Substitutions in a minibinder against a Panacea domain protein

The target was the antitoxin SocA-like Panacea domain-containing protein from Chitinophaga.

Target sequence: MYPASLIAYAFVQRGIAERNYISQLKLQKMVYFAQGYHLSQFGRPLIIEDIEAWKFGPVVPDIYIQYSIFGRSPIVETDILAYDQELRSKLKTLDSQAWQAINYTWEATRDVSARRLSEWTHEPDGPWQKYYYAKDDGEGNRKVIDNKDIQDFFRKFLAKTN

Starting binder sequence: NGLTLEEFYEKILDSDVFVSEDTDERARFLIEVLGAYLREKKANGEDAGLMYFISRSFYNFIKNRASEEVKKELEDVIAL

Co-folded model of the target and the binder:
């Protein structure tokens, strides 16, 4: 398992290198997809942090806050981030399974709009919908999407697309 | 005292504040977002693991763009 910030950084750098710059909204969906791929293929989470069900789809709050300085604009550079050099170095710690999840996700999503990806995550009977509309017990708490539900969905979803 | 982190995320996606030429307006919005993040981490008993680096990134963004008043507001939030 890796910090979500590192997996997000891998996608951001891929976008910069290919001049296919990504927004925060798209970044969140890519990290969600990579987690689902990794869970489905390897039976273990890719990221340490929980994924939450928010209005516009699955979100990792730490990724949002990390890139919030860009607002909704495409992320064209990372040198303003205080953690930039450490994240560059830590990319070398990613194993082959992590890169397989990242590379598969990039190819599957690079040409799909952030809006389309967000709409896709709202699919009926999907993991997001299960937790976003779950009854609130009065615990004013995060709507965490269980990794088992993500794994089960992606096993089914990826079987259809391959 | 304000919006949740999720509510701020919705505002970022709907707002044109990040296309504004008013750098103090953008910086104050981000300071509120950071405050919401810190409050949520504290309320959940979670470690604010990236907090130091995120605060430094916000400071890098605003230090040459925002007024001294706004820089002091950021410092007050970081002290939480």
């Amino acid at each position: 398992m890796y910090p979500a910030s590192l997996i997000a950084y891998a996608f951001v750098q891929r976008g910069i290198a290919e001049r296919n710059y990504i927004s925060q909204l798209k970044l969140q969906k890519m990290v969600y997809f990579a987690q689902g791929y990794h869970l489905s293929q390897f039976g273990r989470p890719l990221i340490i942090e929980d994924i939450e069900a928010w209005k516009f789809g699955p979100v990792v709050p730490d990724i949002y806050i990390q890139y919030s300085i860009f607002g909704r604009s495409p992320i064209v550079e990372t040198d303003i981030l205080a953690y930039d050099q450490e994240l560059r170095s830590k990319l070398k710690t990613l194993d082959s399974q992590a890169w397989q999840a990242i590379n598969y996700t990039w190819e599957a999503t690079r040409d799909v709009s952030a809006r389309r990806l967000s709409e896709w995550t709202h699919e009926p009977d999907g993991p997001w919908q299960k937790y976003y509309y779950a009854k609130d017990d009065g615990e004013g708490n995060r709507k965490v999407i269980d990794n088992k539900d993500i794994q089960d969905f992606f096993r089914k979803f990826l079987a259809k697309t391959n | 005292n304000g919006l949740t982190l999720e509510e701020f995320y919705e505002k970022i996606l709907d707002s044109d504040v990040f296309v504004s030429e008013d750098t103090d307006e953008r910086a104050r919005f981000l300071i509120e977002v950071l405050g919401a993040y810190l409050r949520e981490k504290k309320a959940n008993g979670e470690d604010a693991g990236l907090m130091y680096f995120i605060s430094r990134s916000f400071y890098n963004f605003i230090k040459n763009r925002a007024s001294e008043e706004v820089k002091k507001e950021l410092e007050d939030v970081i002290a939480l």

Every structure and outcome described here came from computation, and no affinity was measured.

The mutant carrying Y37R and S57M was predicted to bind far worse than the starting binder, which remained the working design. In helix 2, Tyr37 had hydrogen bonded to the target's Asp62 and packed on Ile65. In helix 3, Ser57 had touched the target's Leu81 and hydrogen bonded to the backbone of Ala82. The mutant could not be placed on the target with confidence, leaving the cause unresolved.

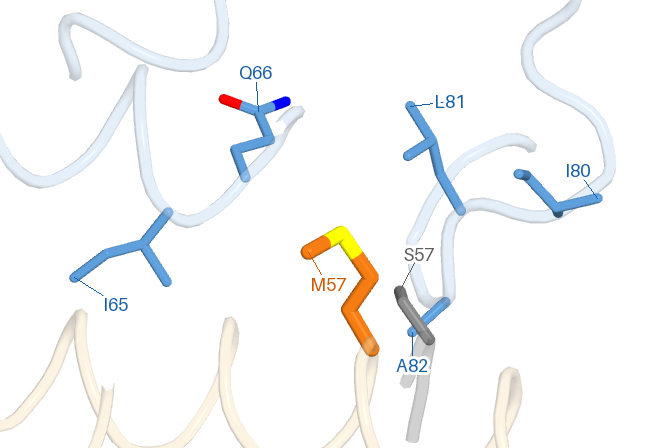
S57M near target Ile80, Leu81 and Ala82, with the old side chain gray, the new one orange and the target's residues blue. The close-ups each come from a single predicted structure, whose polar contacts are dashed; the description keeps to bonds found in a majority of the models.

Given E6Q and F58R, predicted binding dropped sharply. In helix 1, Gln6 still lay against the target's Trp54 but lacked the hydrogen bond from Glu6 to the Lys55 backbone. In helix 3, Phe58 had covered the target's Ile65 and Ile69, whereas Arg58 turned to Ile80. A charged side chain probably suited that hydrophobic patch poorly, although the two effects were not separated.

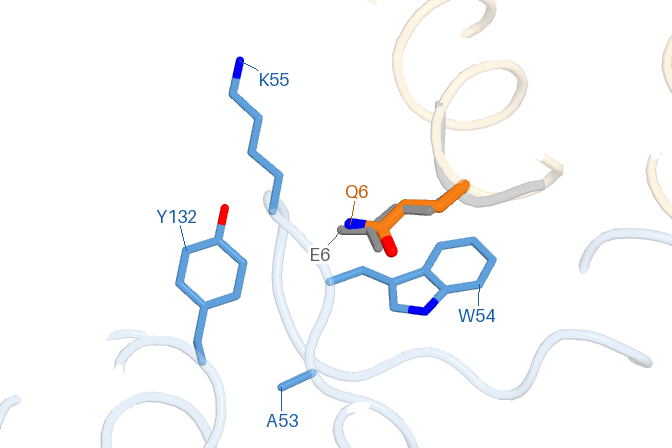
E6Q beside target Trp54 and Lys55.

After D14S and L50K, the binder was expected to bind more tightly, and this mutant became the working design. Position 14, in helix 1, only grazed the target either way. In helix 3, Leu50 had rested against the target's acidic Asp62, and Lys50 formed a salt bridge with it. Pairing that charge was the likeliest source of the gain.

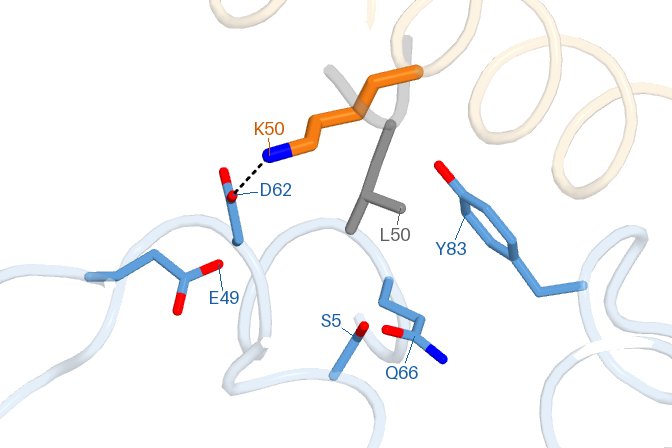
L50K among target Glu49, Asp62 and Gln66.

Benchmarked against the working design, the mutant with F8S and Y9F ranked higher for predicted binding, and both helix 1 substitutions were kept. Phe8 had scarcely reached the target's Tyr64, but the small, polar Ser8 hydrogen bonded to it. Phe9 retained the packing of Tyr9 on the target's Trp54, Val59 and Tyr64, along with its backbone hydrogen bond to Tyr64, and also reached Leu25.

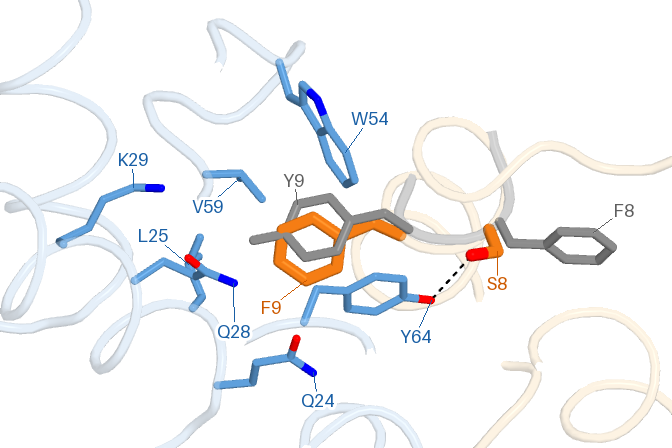
Y9F and F8S near target Leu25, Trp54, Val59 and Tyr64.

The mutant with F9Y and D16S was computed to be about equivalent to the working design and was not adopted. Restoring tyrosine gave up the contact with the target's Leu25, while Ser16, in the loop after helix 1, lost the salt bridge from Asp16 to the target's Arg72. Neither contact appeared essential, which suggested that the preceding gain owed more to Ser8 than to Phe9.

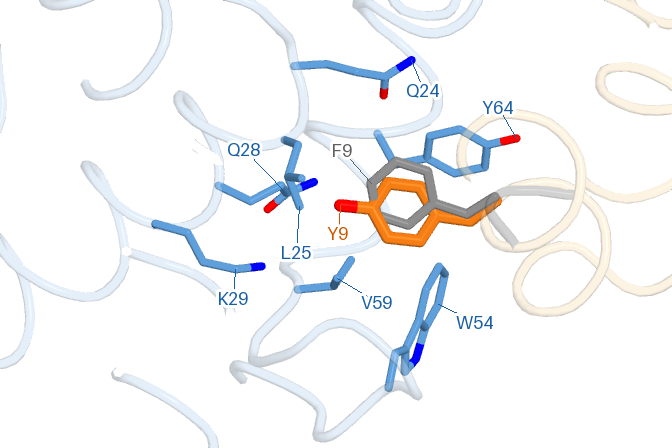
F9Y among target Leu25, Trp54, Val59 and Tyr64.

With L30A and Y37D in helix 2, modelled binding fell steeply. Ala30 still touched the target's Ile69 and added Ser68, and Asp37 still touched Ile65, but both offered less hydrophobic surface than before. The binder's Lys50 also lost its salt bridge to the target's Asp62. A new carboxylate near that acidic residue may have compounded the poorer packing.

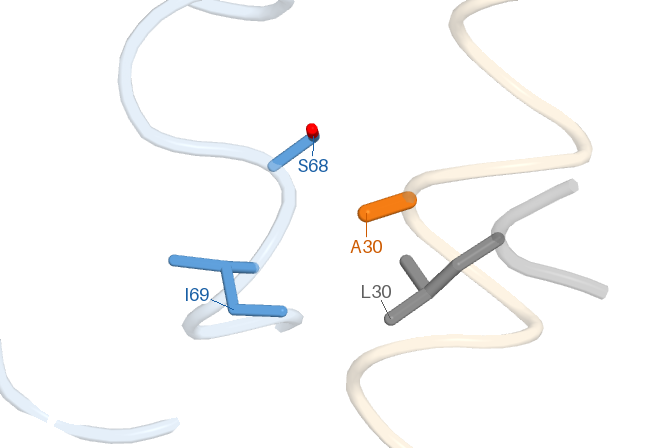
L30A beside target Ser68 and Ile69.

After L13V and S14A, the binder was predicted to bind much as before, and the working design stayed unchanged. Leu13, in helix 1, had packed on the target's Leu25 and Phe56, and the shorter valine kept only Phe56. Position 14 remained at the margin of the interface. A smaller hydrophobic residue seemed sufficient at position 13.

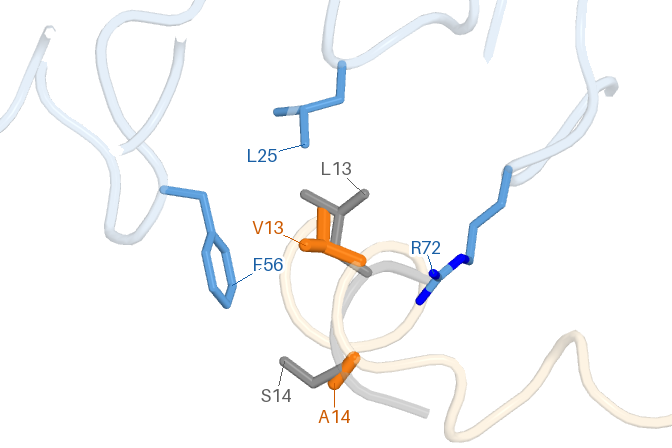
L13V and S14A near target Leu25, Phe56 and Arg72.

The mutant combining R26L and L30F in helix 2 ranked far below the working design for predicted binding. Position 26 made no lasting contact with the target in either form. Phe30 packed on the target's Ser68 as well as Ile69, but in helix 3 the binder's Asn60 lost its hydrogen bond to the Ile80 backbone. The larger ring may have shifted the helices, or Arg26 may have mattered to the binder's own structure.

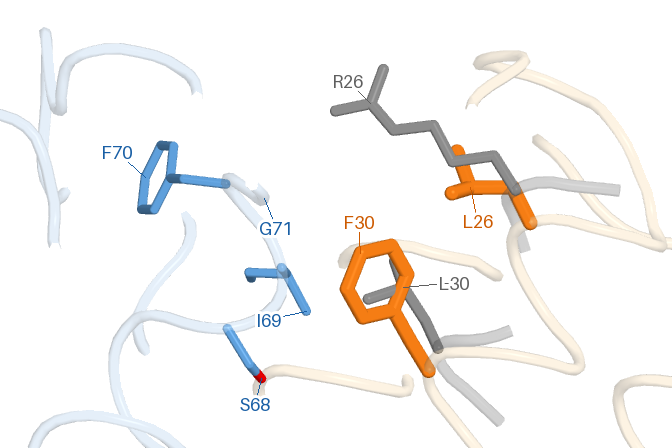
L30F near target Ser68 and Ile69.

For L13Y with F53Y, the prediction was roughly a tie with the working design, and neither was retained. Tyr13 preserved the packing on the target's Leu25 and Phe56, reached Arg72 and hydrogen bonded to the Leu25 backbone. In helix 3, Tyr53 lay on the target's Ala82 and Tyr83, just as Phe53 had. Both sites accommodated tyrosine, but the added contacts brought no evident benefit.

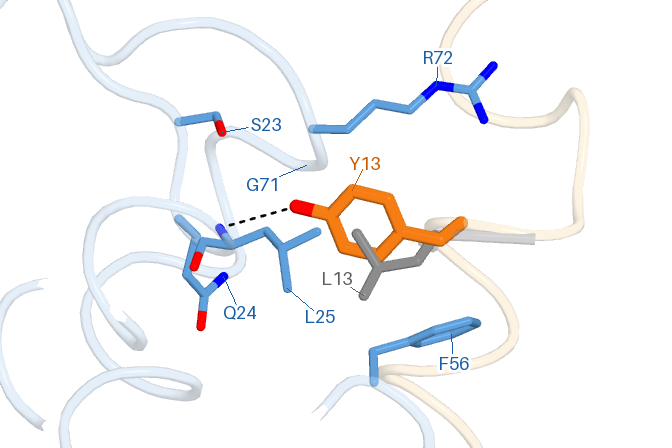
L13Y among target Leu25, Phe56 and Arg72.

Predicted binding declined with K50M and F61L, both in helix 3. Met50 packed on the target's Ser5 and Gln66 but, being uncharged, could not keep the salt bridge to Asp62. Leu61 touched the target's Ile69 and Ile80 as Phe61 had, although the binder's Phe58 came away from Ile65. The result supported a role for the lysine's charge without excluding a cost from the smaller residue at position 61.

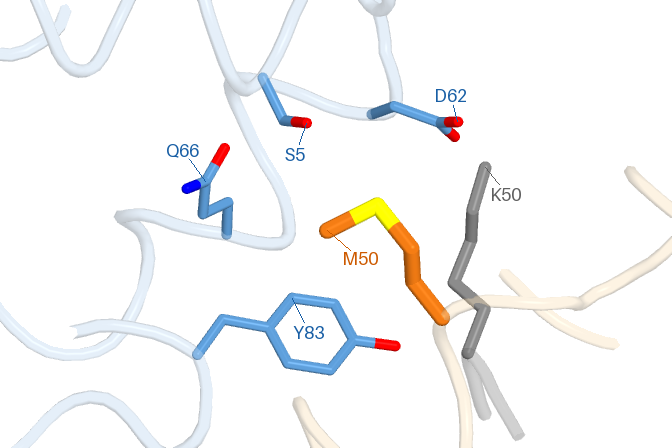
K50M near target Ser5, Asp62 and Gln66.

After E6L and E10F, the binder was expected to bind far more loosely. In helix 1, Glu6 had packed on the target's Trp54, and Glu10 on Lys55 and Phe56. The mutant yielded no reliable pose, so its contacts could not be read. Glutamate can lay its methylene groups against a ring while keeping its charge in water, and these edge sites may have needed that mixed character.

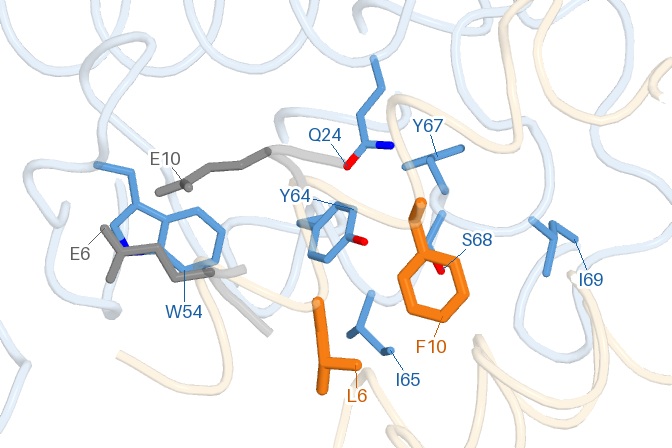
E6L and E10F, with the mutant laid onto the earlier design's pose, shown with target Trp54, Tyr64 and Ile65.

Set against the working design, the mutant with I12Y and F58I ranked higher for predicted binding and took its place. In helix 1, Ile12 had packed on the target's Tyr64, Gly71 and Arg72. Tyr12 packed on Gln24, Tyr64, Ser68 and Gly71, and hydrogen bonded to the backbones of Tyr67 and Gly71. Ile58 only brushed the target's Ile65, Ser68 and Ile69. The gain therefore probably came from the tyrosine, whose ring and hydroxyl suited a site offering both packing surface and free backbone groups.

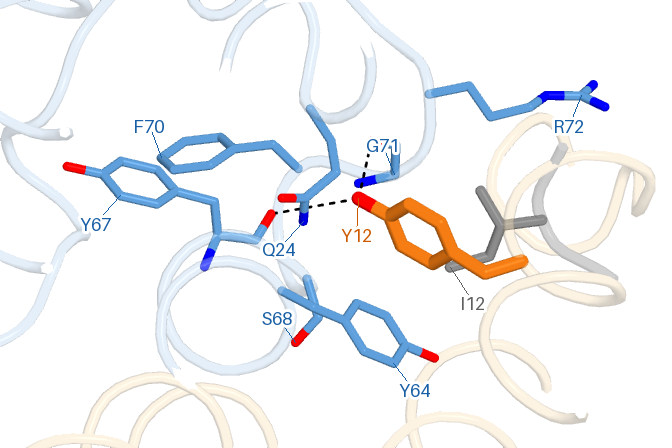
I12Y among target Gln24, Tyr64, Tyr67, Ser68 and Gly71.

The mutant with S14A and L30M was computed to bind worse than the new working design. Position 14 still hardly touched the target's Arg72, and Met30 met the same target residues as Leu30, Ser68 and Ile69. These contacts did not explain the loss. Since S14A had appeared earlier in a neutral mutant, suspicion fell on the flexible methionine, which may have fitted less snugly than leucine.

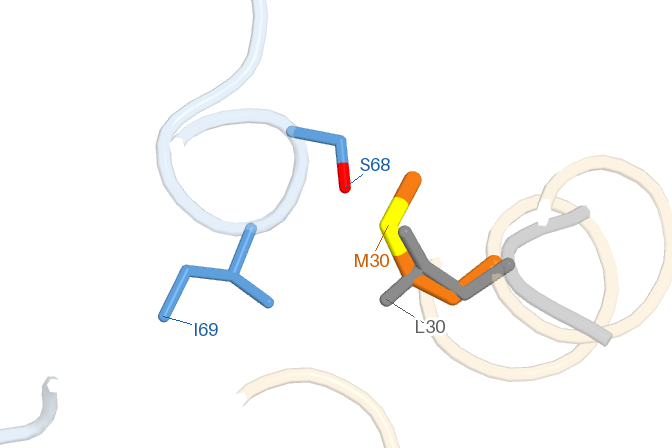
L30M beside target Ser68 and Ile69.

Given L13D and D16E, modelled binding weakened. Asp13 kept the backbone hydrogen bond to the target's Arg72 and the contact with Phe56 but lost Leu25. Glu16, despite its unchanged charge, did not maintain the salt bridge to Arg72. Because losing either contact had been tolerated before, the more plausible cost was a carboxylate placed against the hydrophobic surface that valine and tyrosine had suited.

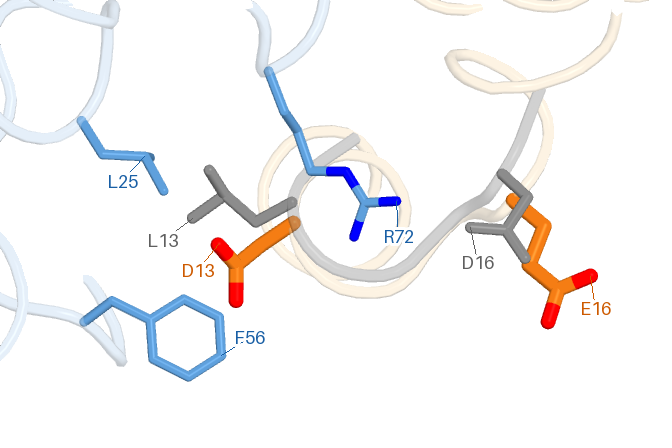
L13D and D16E near target Leu25, Phe56 and Arg72.

After S8G and D16A, the binder was predicted to hold the target more loosely. Gly8 lost the side-chain and backbone hydrogen bonds that Ser8 had made with the target's Tyr64, and Ala16 gave up the salt bridge to Arg72. The binder's Phe9 and Tyr12 also left the target's Gln24. As serine at position 16 had been tolerated, glycine seemed the likelier cause, since it lacks a hydroxyl and tends to destabilize helices.

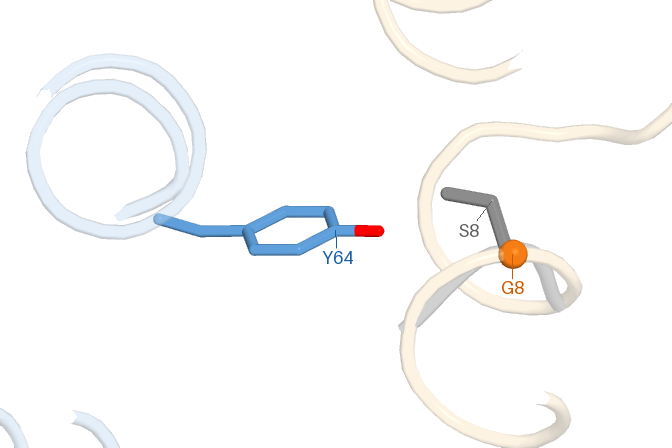
S8G beside target Tyr64.

Benchmarked against the working design, the mutant with R26V and S57M ranked far lower for predicted binding. Position 26 again had no steady contact with the target. Met57 kept the packing on the target's Ile69 and added Leu81, but lost the serine's hydrogen bond to the Ala82 backbone. Both mutants containing Met57 had fared badly, suggesting a site for a small polar residue, though the same was true of both that replaced Arg26.

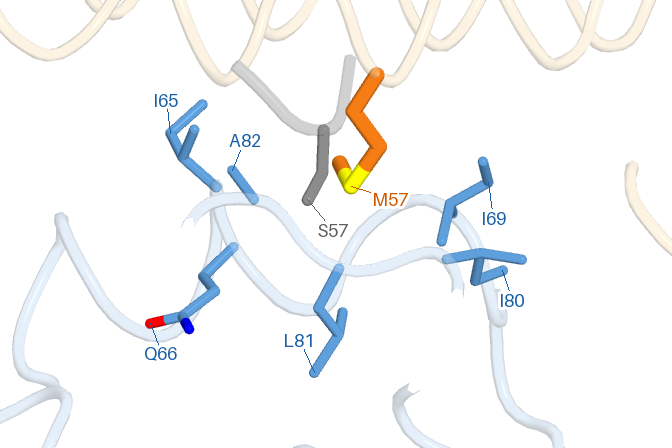
S57M among target Ile69, Leu81 and Ala82.

The mutant with F29W and V33Y in helix 2 came out far worse than the working design in the prediction. Phe29 had grazed the target's Tyr64, and Trp29 made no stable contact. Tyr33 kept the valine's packing on Tyr64 and extended to Ser68, while the binder's Tyr12 lost its packing on the target's Gln24 and Ser68. The added bulk probably crowded Tyr12 out of its best position.

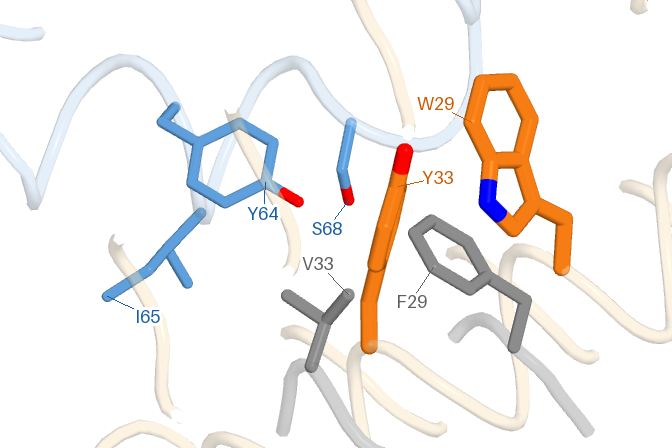
V33Y and F29W near target Tyr64, Ile65 and Ser68.

With L5A and S55Y, predicted binding dropped steeply. In helix 1, Leu5 had spanned the target's Trp54 and Tyr64, whereas Ala5 reached only Trp54. In helix 3, Ser55 had lightly touched the target's Ile65, and Tyr55 found no steady partner there. The binder's Tyr37 also lost its hydrogen bond to the target's Asp62. Lost hydrophobic cover and a poorly accommodated ring could each have contributed.

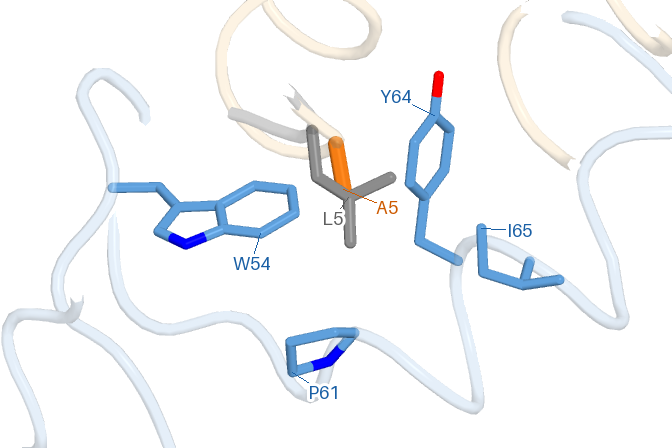
L5A near target Trp54 and Tyr64.

The best design overall was thus the one obtained with I12Y and F58I, which also carried F8S, Y9F, D14S and L50K. It ranked far above the starting binder for predicted binding, and its interface was modelled with confidence.

Final binder sequence: NGLTLEESFEKYLSSDVFVSEDTDERARFLIEVLGAYLREKKANGEDAGKMYFISRSIYNFIKNRASEEVKKELEDVIAL

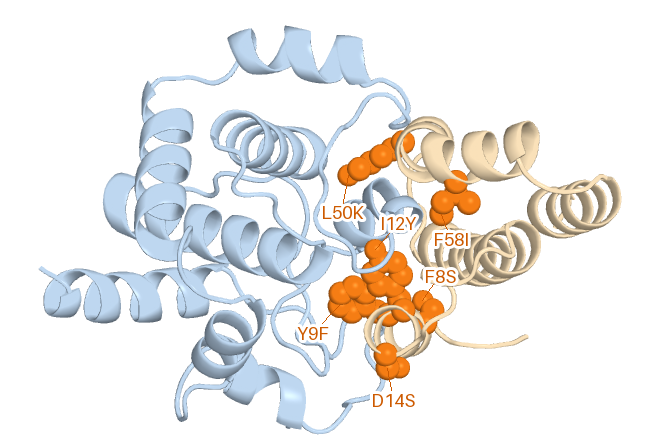
The whole final complex, with the target pale blue, the binder pale orange and the side chains that differ from the start shown as orange spheres.

The predictions for this target favored a binder that surrounded its Tyr64, with leucine at position 5, a hydrogen-bonding serine at 8, phenylalanine or tyrosine at 9, and a compact valine at 33. Tyrosine at 12 extended this cluster to the target's backbone at Tyr67 and Gly71. Position 13 accepted varied uncharged, hydrophobic side chains against the target's Phe56. The target's Ile65 and Ile69 were best served by hydrophobic partners, including the binder's Leu30, Tyr37, Ile54 and Phe61. Lysine at 50 complemented the target's Glu49 and Asp62, and serine at 57 reached the Ala82 backbone.

The predictions disfavored charged residues at positions 13, 37 and 58, glycine at 8, alanine at 5, extra bulk at 29, 33, 55 and 57, and hydrophobic replacements for Glu6, Glu10, Arg26 or Lys50. Every mutant that replaced Leu30 also ranked lower. Because substitutions were always made in pairs, each of these preferences remained an inference.